# Minibinder design against a BFN domain-containing protein from Katanobacteria

Target sequence: MLTEVIIKAIAPIPSTDANLYSLYLITQNRHLALPIEISANAAKSLMLAVQKEQTPRPHVHDTMRRMAAMLNGKIKCAIINFYAEGIFYSLLRVERNSEVYDLDSKLTDALGVAVRCGAPIYIESNILEEHGIILGDI

Starting binder: SSDRFERVLRRLSPAQRRNKLSFLRFYRNLLRRLAGEDPDGDFTIDEESSDDDDDDDDRPRMYIVRDRDGNILYFYD

Structure prediction before any mutation:
């Protein structure tokens, strides 16, 4: 079963080298948050996407979005479909000519393209149940 | 429930557990600020200025939550 999540928070992880960030995906009902460790470069890229910041040079995720559009493909969503050994696996779902294609994608690439397209992000509910933080009735 | 929360904590490494507890404290203090309350503990919450946004820009608001040790949470509303 798929549950929709939204990028709601990003935090540097305290360390001497400060090279890792936590990404927090939060359910629409705000009951659960999923922490995901990501690189600083991925975090900065996602922050630009969420903030809708313009940059002097196009981001590779903008190029991916534009390529799909030029080929009459529509980015339908990103799906976080599997977790193993500290790695979250993702699909980028593309529709073209009434057919659906699920492309295996690095997590932060799938999210980066989806946010830039305004496409929803889904996750398999069992991953949220096993690894999510309960936010309570806050 | 607290029982469900305890089960999640038992699956985490010590570092993951510290990060999860830190997130909850930061998030609670953001919610207190949005409710017009003072933070619980030595936190500051800044809203990234709406003065930086154009009138027709629908960018999400960003909050910056900091503790006294300089740890930061960027939150997008």
């Amino acid at each position: 079963m798929l549950t929709e999540v939204i990028i709601k928070a990003i935090a540097p992880i305290p360390s001497t080298d400060a090279n890792l960030y936590s990404l927090y995906l939060i359910t629409q009902n705000r009951h659960l948050a999923l922490p995901i460790e990501i690189s600083a470069n991925a975090a900065k890229s996602l922050m630009l996407a969420v903030q809708k910041e313009q940059t002097p040079r196009p981001h590779v995720h903008d190029t991916m979005r534009r390529m799909a559009a030029m080929l009459n493909g529509k980015i339908k969503c990103a799906i976080i479909n599997f977790y193993a050994e500290g790695i979250f696996y993702s699909l980028l779902r593309v529709e073209r000519n009434s057919e659906v294609y699920d492309l295996d994608s690095k997590l932060t690439d799938a999210l980066g393209v989806a946010v830039r397209c305004g496409a929803p992000i889904y996750i398999e509910s069992n991953i949220l149940e096993e690894h999510g933080i309960i936010l309570g009735d806050i | 429930s607290s029982d469900r929360f305890e089960r999640v904590l038992r699956r985490l490494s010590p570092a993951q557990r510290r990060n999860k507890l830190s997130f909850l404290r930061f998030y609670r203090n953001l919610l207190r600020r949005l409710a017009g309350e003072d933070p619980d503990g030595d936190f500051t919450i800044d809203e990234e200025s709406s003065d930086d946004d154009d009138d027709d820009d629908d960018r999400p608001r960003m909050y910056i939550v900091r503790d006294r040790d300089g740890n930061i949470l960027y939150f997008y509303d």

All structures and binding effects described here are computed predictions, not measurements.

## The pairing strand and the helical face

Design 1 makes the binder mutations p.Phe5Leu/p.Lys20Leu/p.Tyr76Trp. Phe5 grazes target Ile134, while Lys20 contacts target Ile133 and hydrogen-bonds to the Gly132 backbone. Tyr76 pairs backbones with target Lys8, lies against Ile10 and Val50, and hydrogen-bonds to Gln51. The predicted call: better, making this the working design.

Trp76 keeps the pairing and loses the Gln51 hydrogen bond, but also covers target Ala9 and Met47. Leu20 retains target Ile133 and gains a backbone hydrogen bond to Tyr24, while Leu5 brushes target Ile133. The larger ring plausibly suits this mostly nonpolar patch, though no single mutation can be credited.

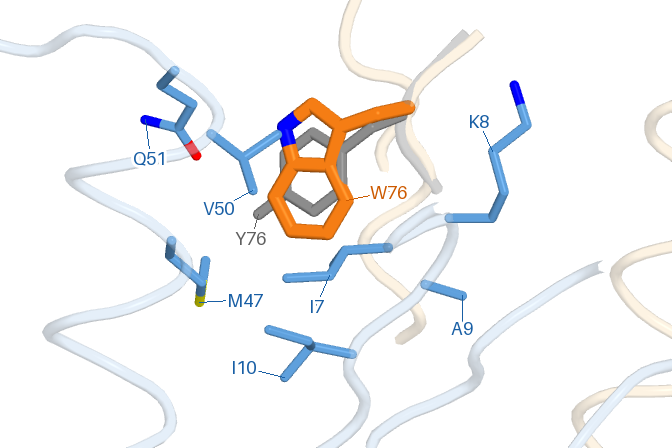
p.Tyr76Trp (old side chain gray, new orange) with target Lys8, Ala9, Met47 and Val50 (blue). Each close-up shows one of several predicted models, with close polar atoms joined by dashes; the text goes by what most predictions agree on, which may be fewer bonds.

Design 2 is p.Leu5Tyr/p.Tyr74Trp/p.Asp77Tyr. Leu5 and Asp77 skim target Ile133 and Lys8, respectively. Tyr74 pairs backbones with target Ile10 and rests against Pro12 and Met47. This binder is predicted to engage far less tightly than the working design. No reliable bound structure emerges, so crowding by the larger side chains is only a guess.

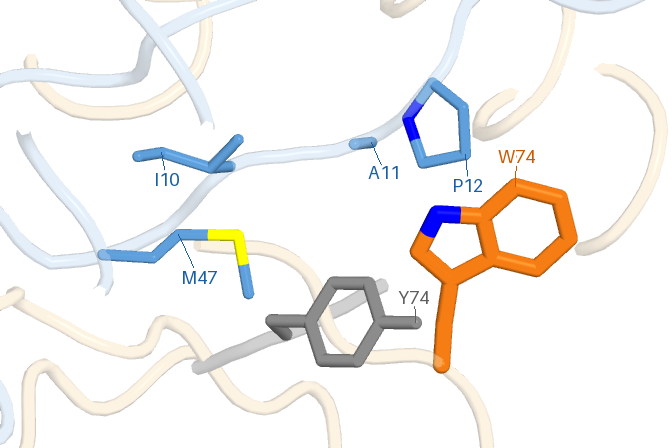
p.Tyr74Trp, laid onto the earlier pose, with target Ile10, Pro12 and Met47.

Design 3 is p.Ala15His/p.Tyr27Met/p.Asp77His. Tyr27 lies against target Leu135 and Ile138. Ala15 grazes the target loop around Pro14, and Asp77 grazes target Lys8. The modelled grip is far worse. Met27 reaches target Ile26 and Leu135 but not Ile138, both histidines remain peripheral, and binder Arg4 loses its hydrogen bonds to the target backbone. Methionine may cover this hydrophobic surface less fully than a ring.

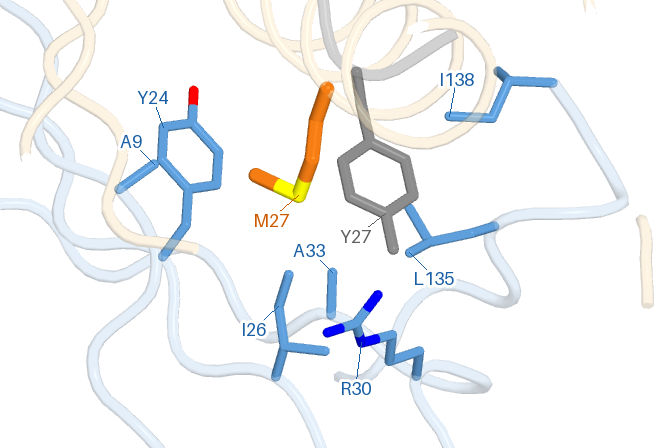
p.Tyr27Met with target Ile26, Leu135 and Ile138.

Design 4 is p.Asn19Thr. Asn19 contacts target Ile13 and hydrogen-bonds to Ser22, Tyr24 and the Pro12 backbone. Predicted association is favored over the working design, and the mutation is carried forward.

Thr19 only skims that surface, but neighbors gain contacts: binder Gln16 with target Ile13, binder Leu20 with target Tyr24, and binder Tyr74 with target Ile10. A shorter side chain may let the surfaces settle together. Burying an amide also costs its bonds to water, which the old hydrogen bonds may not have repaid.

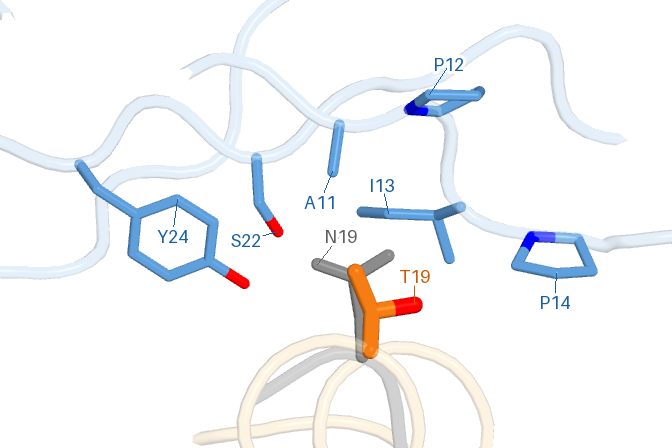
p.Asn19Thr with target Pro12, Ile13, Ser22 and Tyr24.

## The strand beside target Lys8, Pro12 and Met47

Design 5 is p.Met62Leu/p.Leu73Val/p.Tyr74Arg. Met62 contacts target Gln51, Leu73 sits against target Ala9 and Tyr24, and Tyr74 covers target Ile10, Pro12 and Met47. The computed call: worse. Leu62 scarcely reaches Gln51, and Val73 moves to target Ala11. Arg74 keeps the backbone pairing and Met47 but no longer covers Ile10 or Pro12. Reduced nonpolar contact may outweigh a new salt bridge from binder Asp77 to target Lys8.

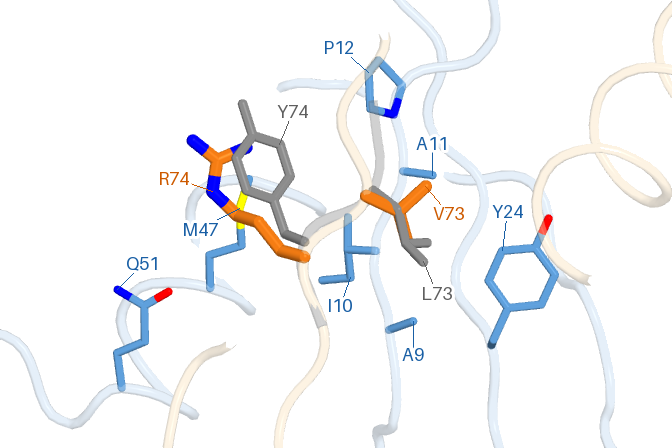
p.Leu73Val/p.Tyr74Arg with target Ala9, Ala11, Pro12, Tyr24 and Met47.

Design 6 makes p.Tyr74Arg alone, replacing the ring over target Ile10, Pro12 and Met47. This binder is expected to engage less tightly than the working design. Arg74 again holds just the pairing and Met47, while binder Ile72 and Leu73 lose target Pro12 and Tyr24, respectively. A flexible, charged chain seems a poor substitute for tyrosine on this nonpolar patch, even with the backbone pairing intact.

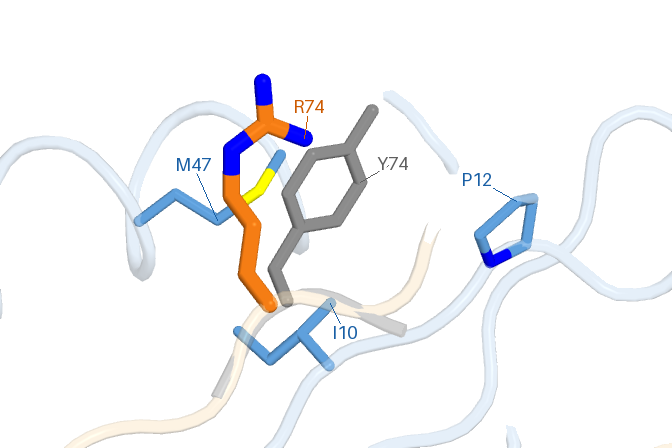
p.Tyr74Arg with target Ile10, Pro12 and Met47.

Design 7 is p.Leu24Ile/p.Met62Leu/p.Ile72Thr. Binder Leu24 spans target Ile133 and Ile138, Met62 meets target Gln51, and Ile72 meets target Pro12. The predicted grip is far worse. The binder shifts on the target, with Ile24 losing steady contact and Thr72 only skimming, although Leu62 keeps Gln51. Isoleucine's branch near the backbone may fit the helix poorly, and threonine offers less nonpolar surface, but these effects are not separated.

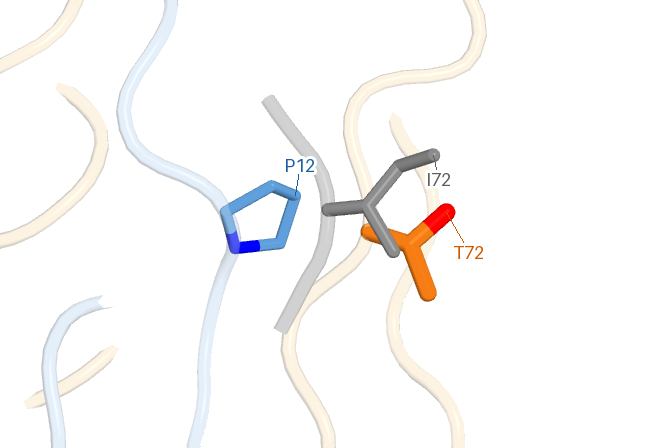
p.Ile72Thr with target Pro12.

Design 8 is p.Ser2Asp/p.Ser22Ala/p.Tyr74Arg. Neither binder serine has a lasting contact, whereas Tyr74 covers target Ile10, Pro12 and Met47. Computed association is disfavored relative to the working design. Asp2 and Ala22 stay unengaged, and Arg74 repeats its reduced coverage. Given design 6, the arginine probably suffices to explain the result.

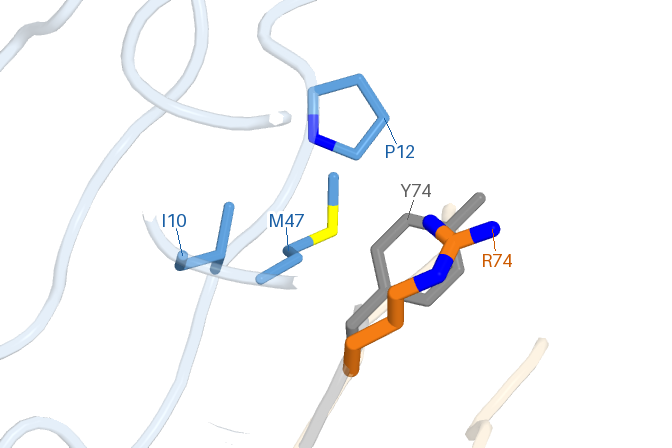
p.Tyr74Arg in design 8, with target Ile10, Pro12 and Met47.

Design 9 is p.Leu24Ile/p.Ile72Thr/p.Tyr74Leu. Binder Leu24 touches target Ile133 and Ile138, Ile72 touches target Pro12, and Tyr74 touches target Ile10, Pro12 and Met47. The predicted call: worse. Ile24 keeps only Ile133, Thr72 grazes Pro12, and Leu74 retains the pairing and Met47. Leucine misses the same surface as arginine, suggesting that position 74 needs tyrosine's shape as well as nonpolar character.

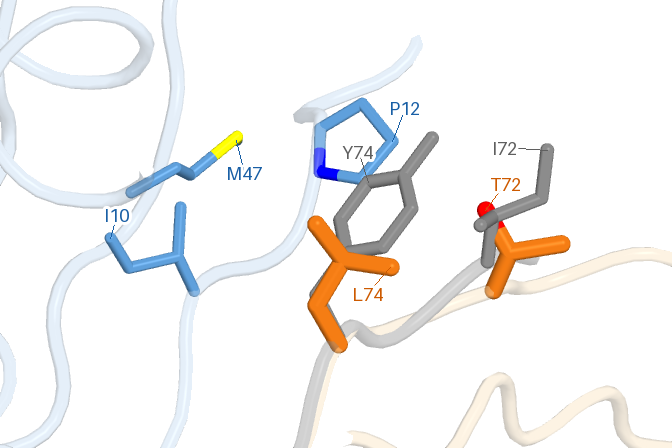
p.Ile72Thr/p.Tyr74Leu with target Ile10, Pro12 and Met47.

Design 10 is p.Phe75Trp, at a ring that lies against target Lys8. This binder is predicted to engage far less tightly than the working design. Trp75 leaves Lys8 for target Ile7, Ala9, Ile10 and Val50, and binder Leu5 loses target Ile133. The broader contact does not itself explain the drop. Possibly the new ring competes for surface that binder Trp76 already uses.

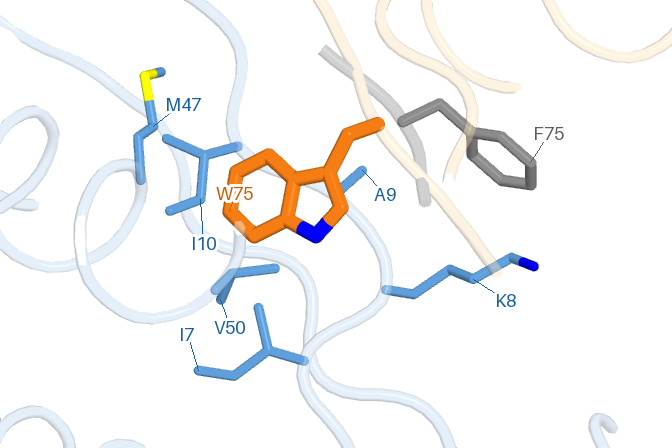
p.Phe75Trp with target Ile7, Lys8, Ala9, Ile10 and Val50.

Design 11 is p.Ile72Ala/p.Phe75Tyr/p.Asp77Ser. Ile72 meets target Pro12, while Phe75 leans on target Lys8 and Asp77 makes a backbone hydrogen bond to it. The expected grip is far worse. Tyr75 stays on Lys8, but Ala72 and Ser77 make only faint contact, and binder Leu20 loses target Tyr24. Loosening at both ends of the strand may contribute, while the added hydroxyl's effect is unknown.

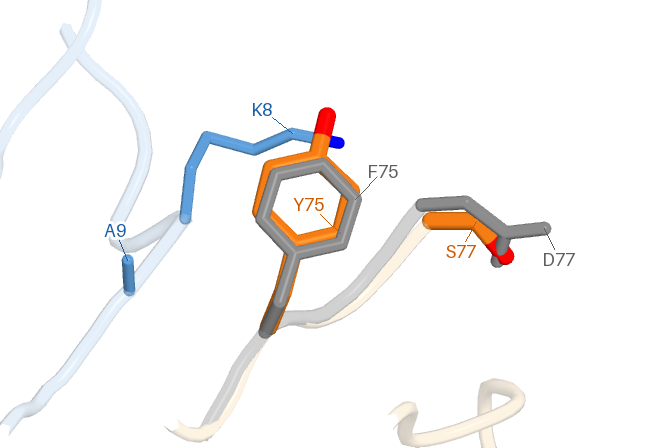
p.Phe75Tyr/p.Asp77Ser with target Lys8 and Ala9.

## The target's C-terminal segment and the adjoining sheet

Design 12 is p.Ser1Asn/p.Arg4Phe/p.Val8Ile. Ser1 grazes target Ile134 and Asp137, and Val8 contacts target His131 and Ile133. Arg4 hydrogen-bonds to the target Leu128 backbone and lies along Glu129 and Ile134. Predicted association is strongly disfavored relative to the working design.

Asn1 is unengaged, Ile8 keeps only target Ile133, and Phe4 moves to target Gly132 and Ile133. A phenyl ring cannot donate arginine's hydrogen bond, which may matter here. Binder Leu24 and Tyr27 also release target Ile138.

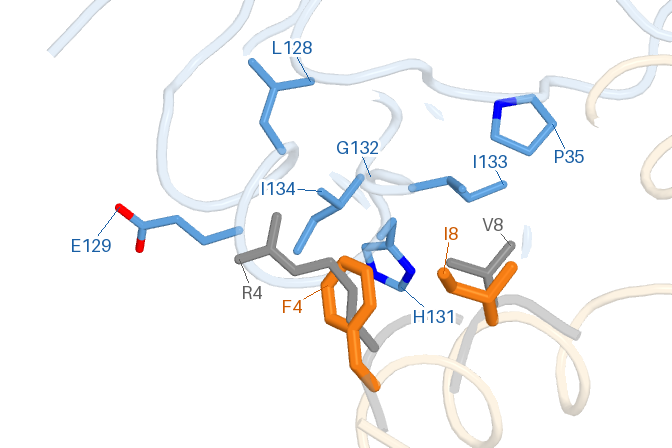
p.Arg4Phe/p.Val8Ile with target Leu128, Glu129, His131 and Ile133.

Design 13 is p.Arg4Gln/p.Leu20Ile/p.Asp77Lys. Arg4 holds target Leu128, Glu129 and Ile134, Leu20 sits among target Tyr24, Pro35 and Ile133, and Asp77's backbone bonds to target Lys8. The computed call: far worse. Gln4 bonds to the Glu129 backbone without arginine's other contacts, and Ile20 loses Ile133. Lys77 keeps its bond but brings positive charge near Lys8. Lost packing and repulsion could both contribute.

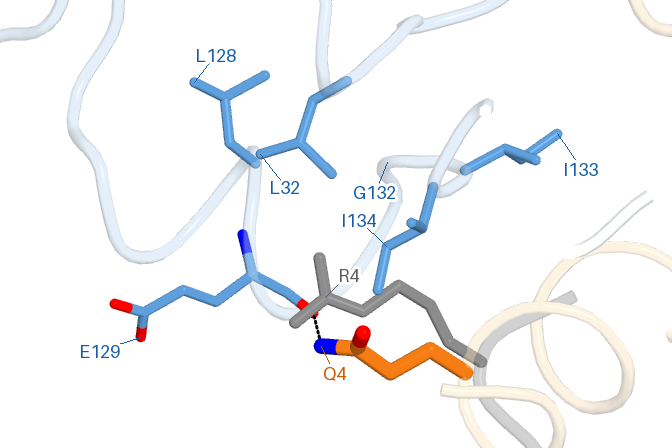
p.Arg4Gln with target Leu128, Glu129 and Ile134.

Design 14 is p.Arg7Lys/p.Phe23Val/p.Trp76Gln. Arg7 forms a salt bridge with target Glu130, and Phe23 contacts target Ala9 and Tyr24. Trp76 spans target Lys8 through Ile10, Met47, Val50 and Gln51. This binder is modelled to engage far less tightly than the working design. Its placement is too uncertain to assign contacts, but removing aromatic bulk from both helix and strand is a likely cause.

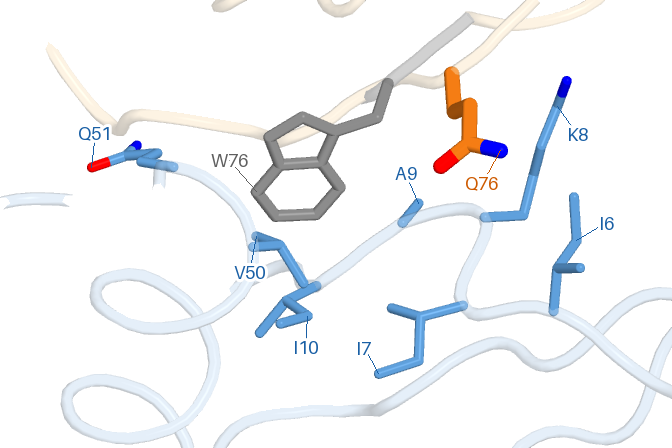
p.Trp76Gln with target Lys8, Ile10, Val50 and Gln51.

Design 15 is p.Phe23Pro/p.Tyr27Leu/p.Pro60Ile. Phe23 meets target Ala9 and Tyr24, Tyr27 covers target Ile26, Leu135 and Ile138, and Pro60 touches target Val50. The predicted grip is far worse, with no dependable bound arrangement. Proline lacks the backbone hydrogen that a helix relies on, so distortion may compound the loss of both rings.

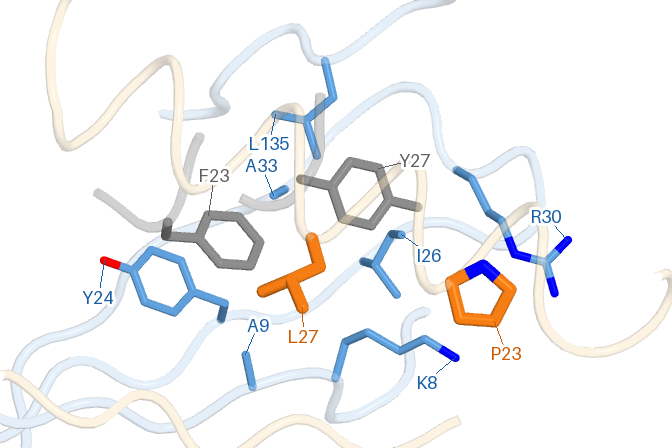
p.Phe23Pro/p.Tyr27Leu with target Ala9, Tyr24, Ile26 and Leu135.

Design 16 is p.Arg4Glu/p.Tyr27Arg/p.Leu73Arg. Arg4 lies along target Glu129 and Ile134, Tyr27 covers target Ile26, Leu135 and Ile138, and Leu73 contacts target Ala9 and Tyr24. Computed association is strongly disfavored relative to the working design, and the binder's position is unresolved. An acid beside Glu129 and charges on nonpolar patches are plausible causes.

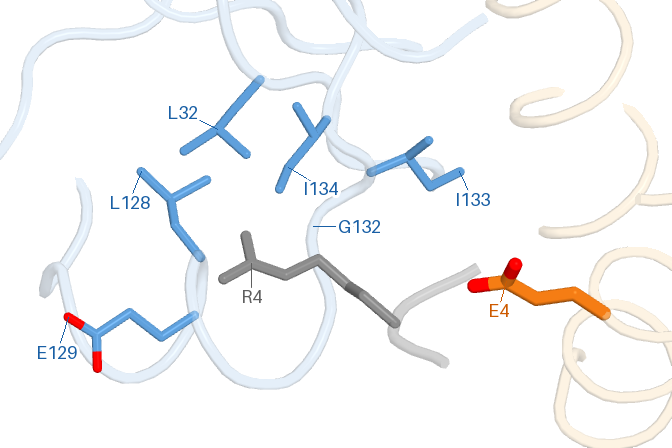
p.Arg4Glu, laid onto the earlier pose, with target Leu128, Glu129 and Ile134.

Design 17 is p.Arg11Thr. Arg11 hydrogen-bonds to the backbone of target Pro35. The predicted call: no real difference, so the working design stands. Thr11 makes no lasting contact, and binder Tyr27 loses target Ile138. The arginine's hydrogen bond apparently adds little, perhaps because water replaces it readily.

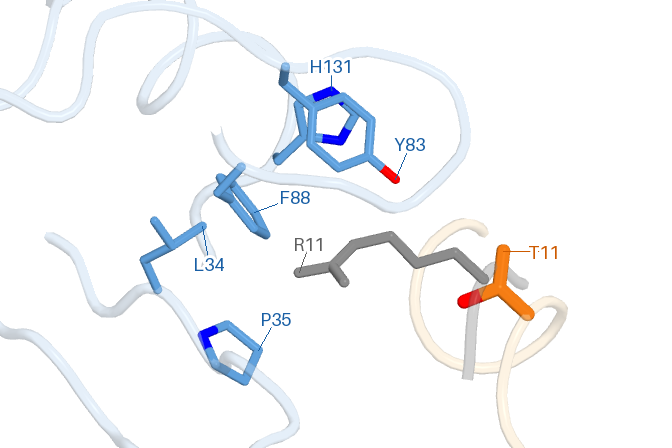
p.Arg11Thr with target Pro35, Tyr83, Phe88 and His131.

## The whole interface

The best design overall is design 4, which carries p.Phe5Leu/p.Asn19Thr/p.Lys20Leu/p.Tyr76Trp. It is predicted to bind better than the start, and its interface is modelled with confidence.

Final binder: SSDRLERVLRRLSPAQRRTLLSFLRFYRNLLRRLAGEDPDGDFTIDEESSDDDDDDDDRPRMYIVRDRDGNILYFWD

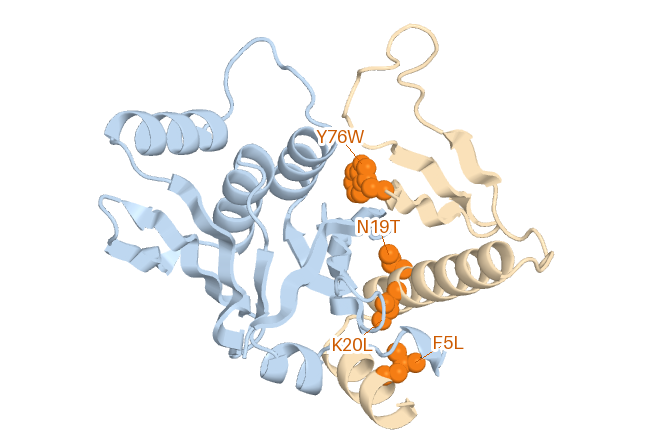
The final complex, with the target pale blue, the binder pale orange and side chains that differ from the start as orange spheres.

The predictions favor a binder strand paired with target Lys8 and Ile10, with rings matched to each site. That means tryptophan at binder position 76 reaching target Met47 and Val50, phenylalanine at 75 along target Lys8, and tyrosine at 74 over target Pro12. Nonpolar binder Ile72 and Leu73 extend this surface.

On the binder helices, they favor compact Thr19 and a hydrophobic face of Leu20, Phe23, Leu24 and Tyr27 against target Tyr24, Ile133, Leu135 and Ile138. Binder Arg4 and Arg7 suit the acidic edge at target Glu129 and Glu130, while binder position 11 tolerates threonine.

Only positions 11, 19, 74 and 75 are tested alone, so the other preferences are inferences from combined mutations. The predictions argue most directly against arginine at 74 and tryptophan at 75. More tentatively, they disfavor replacing Arg4, putting proline in the contact helix, and shrinking or charging the side chains that cover the target's nonpolar patches.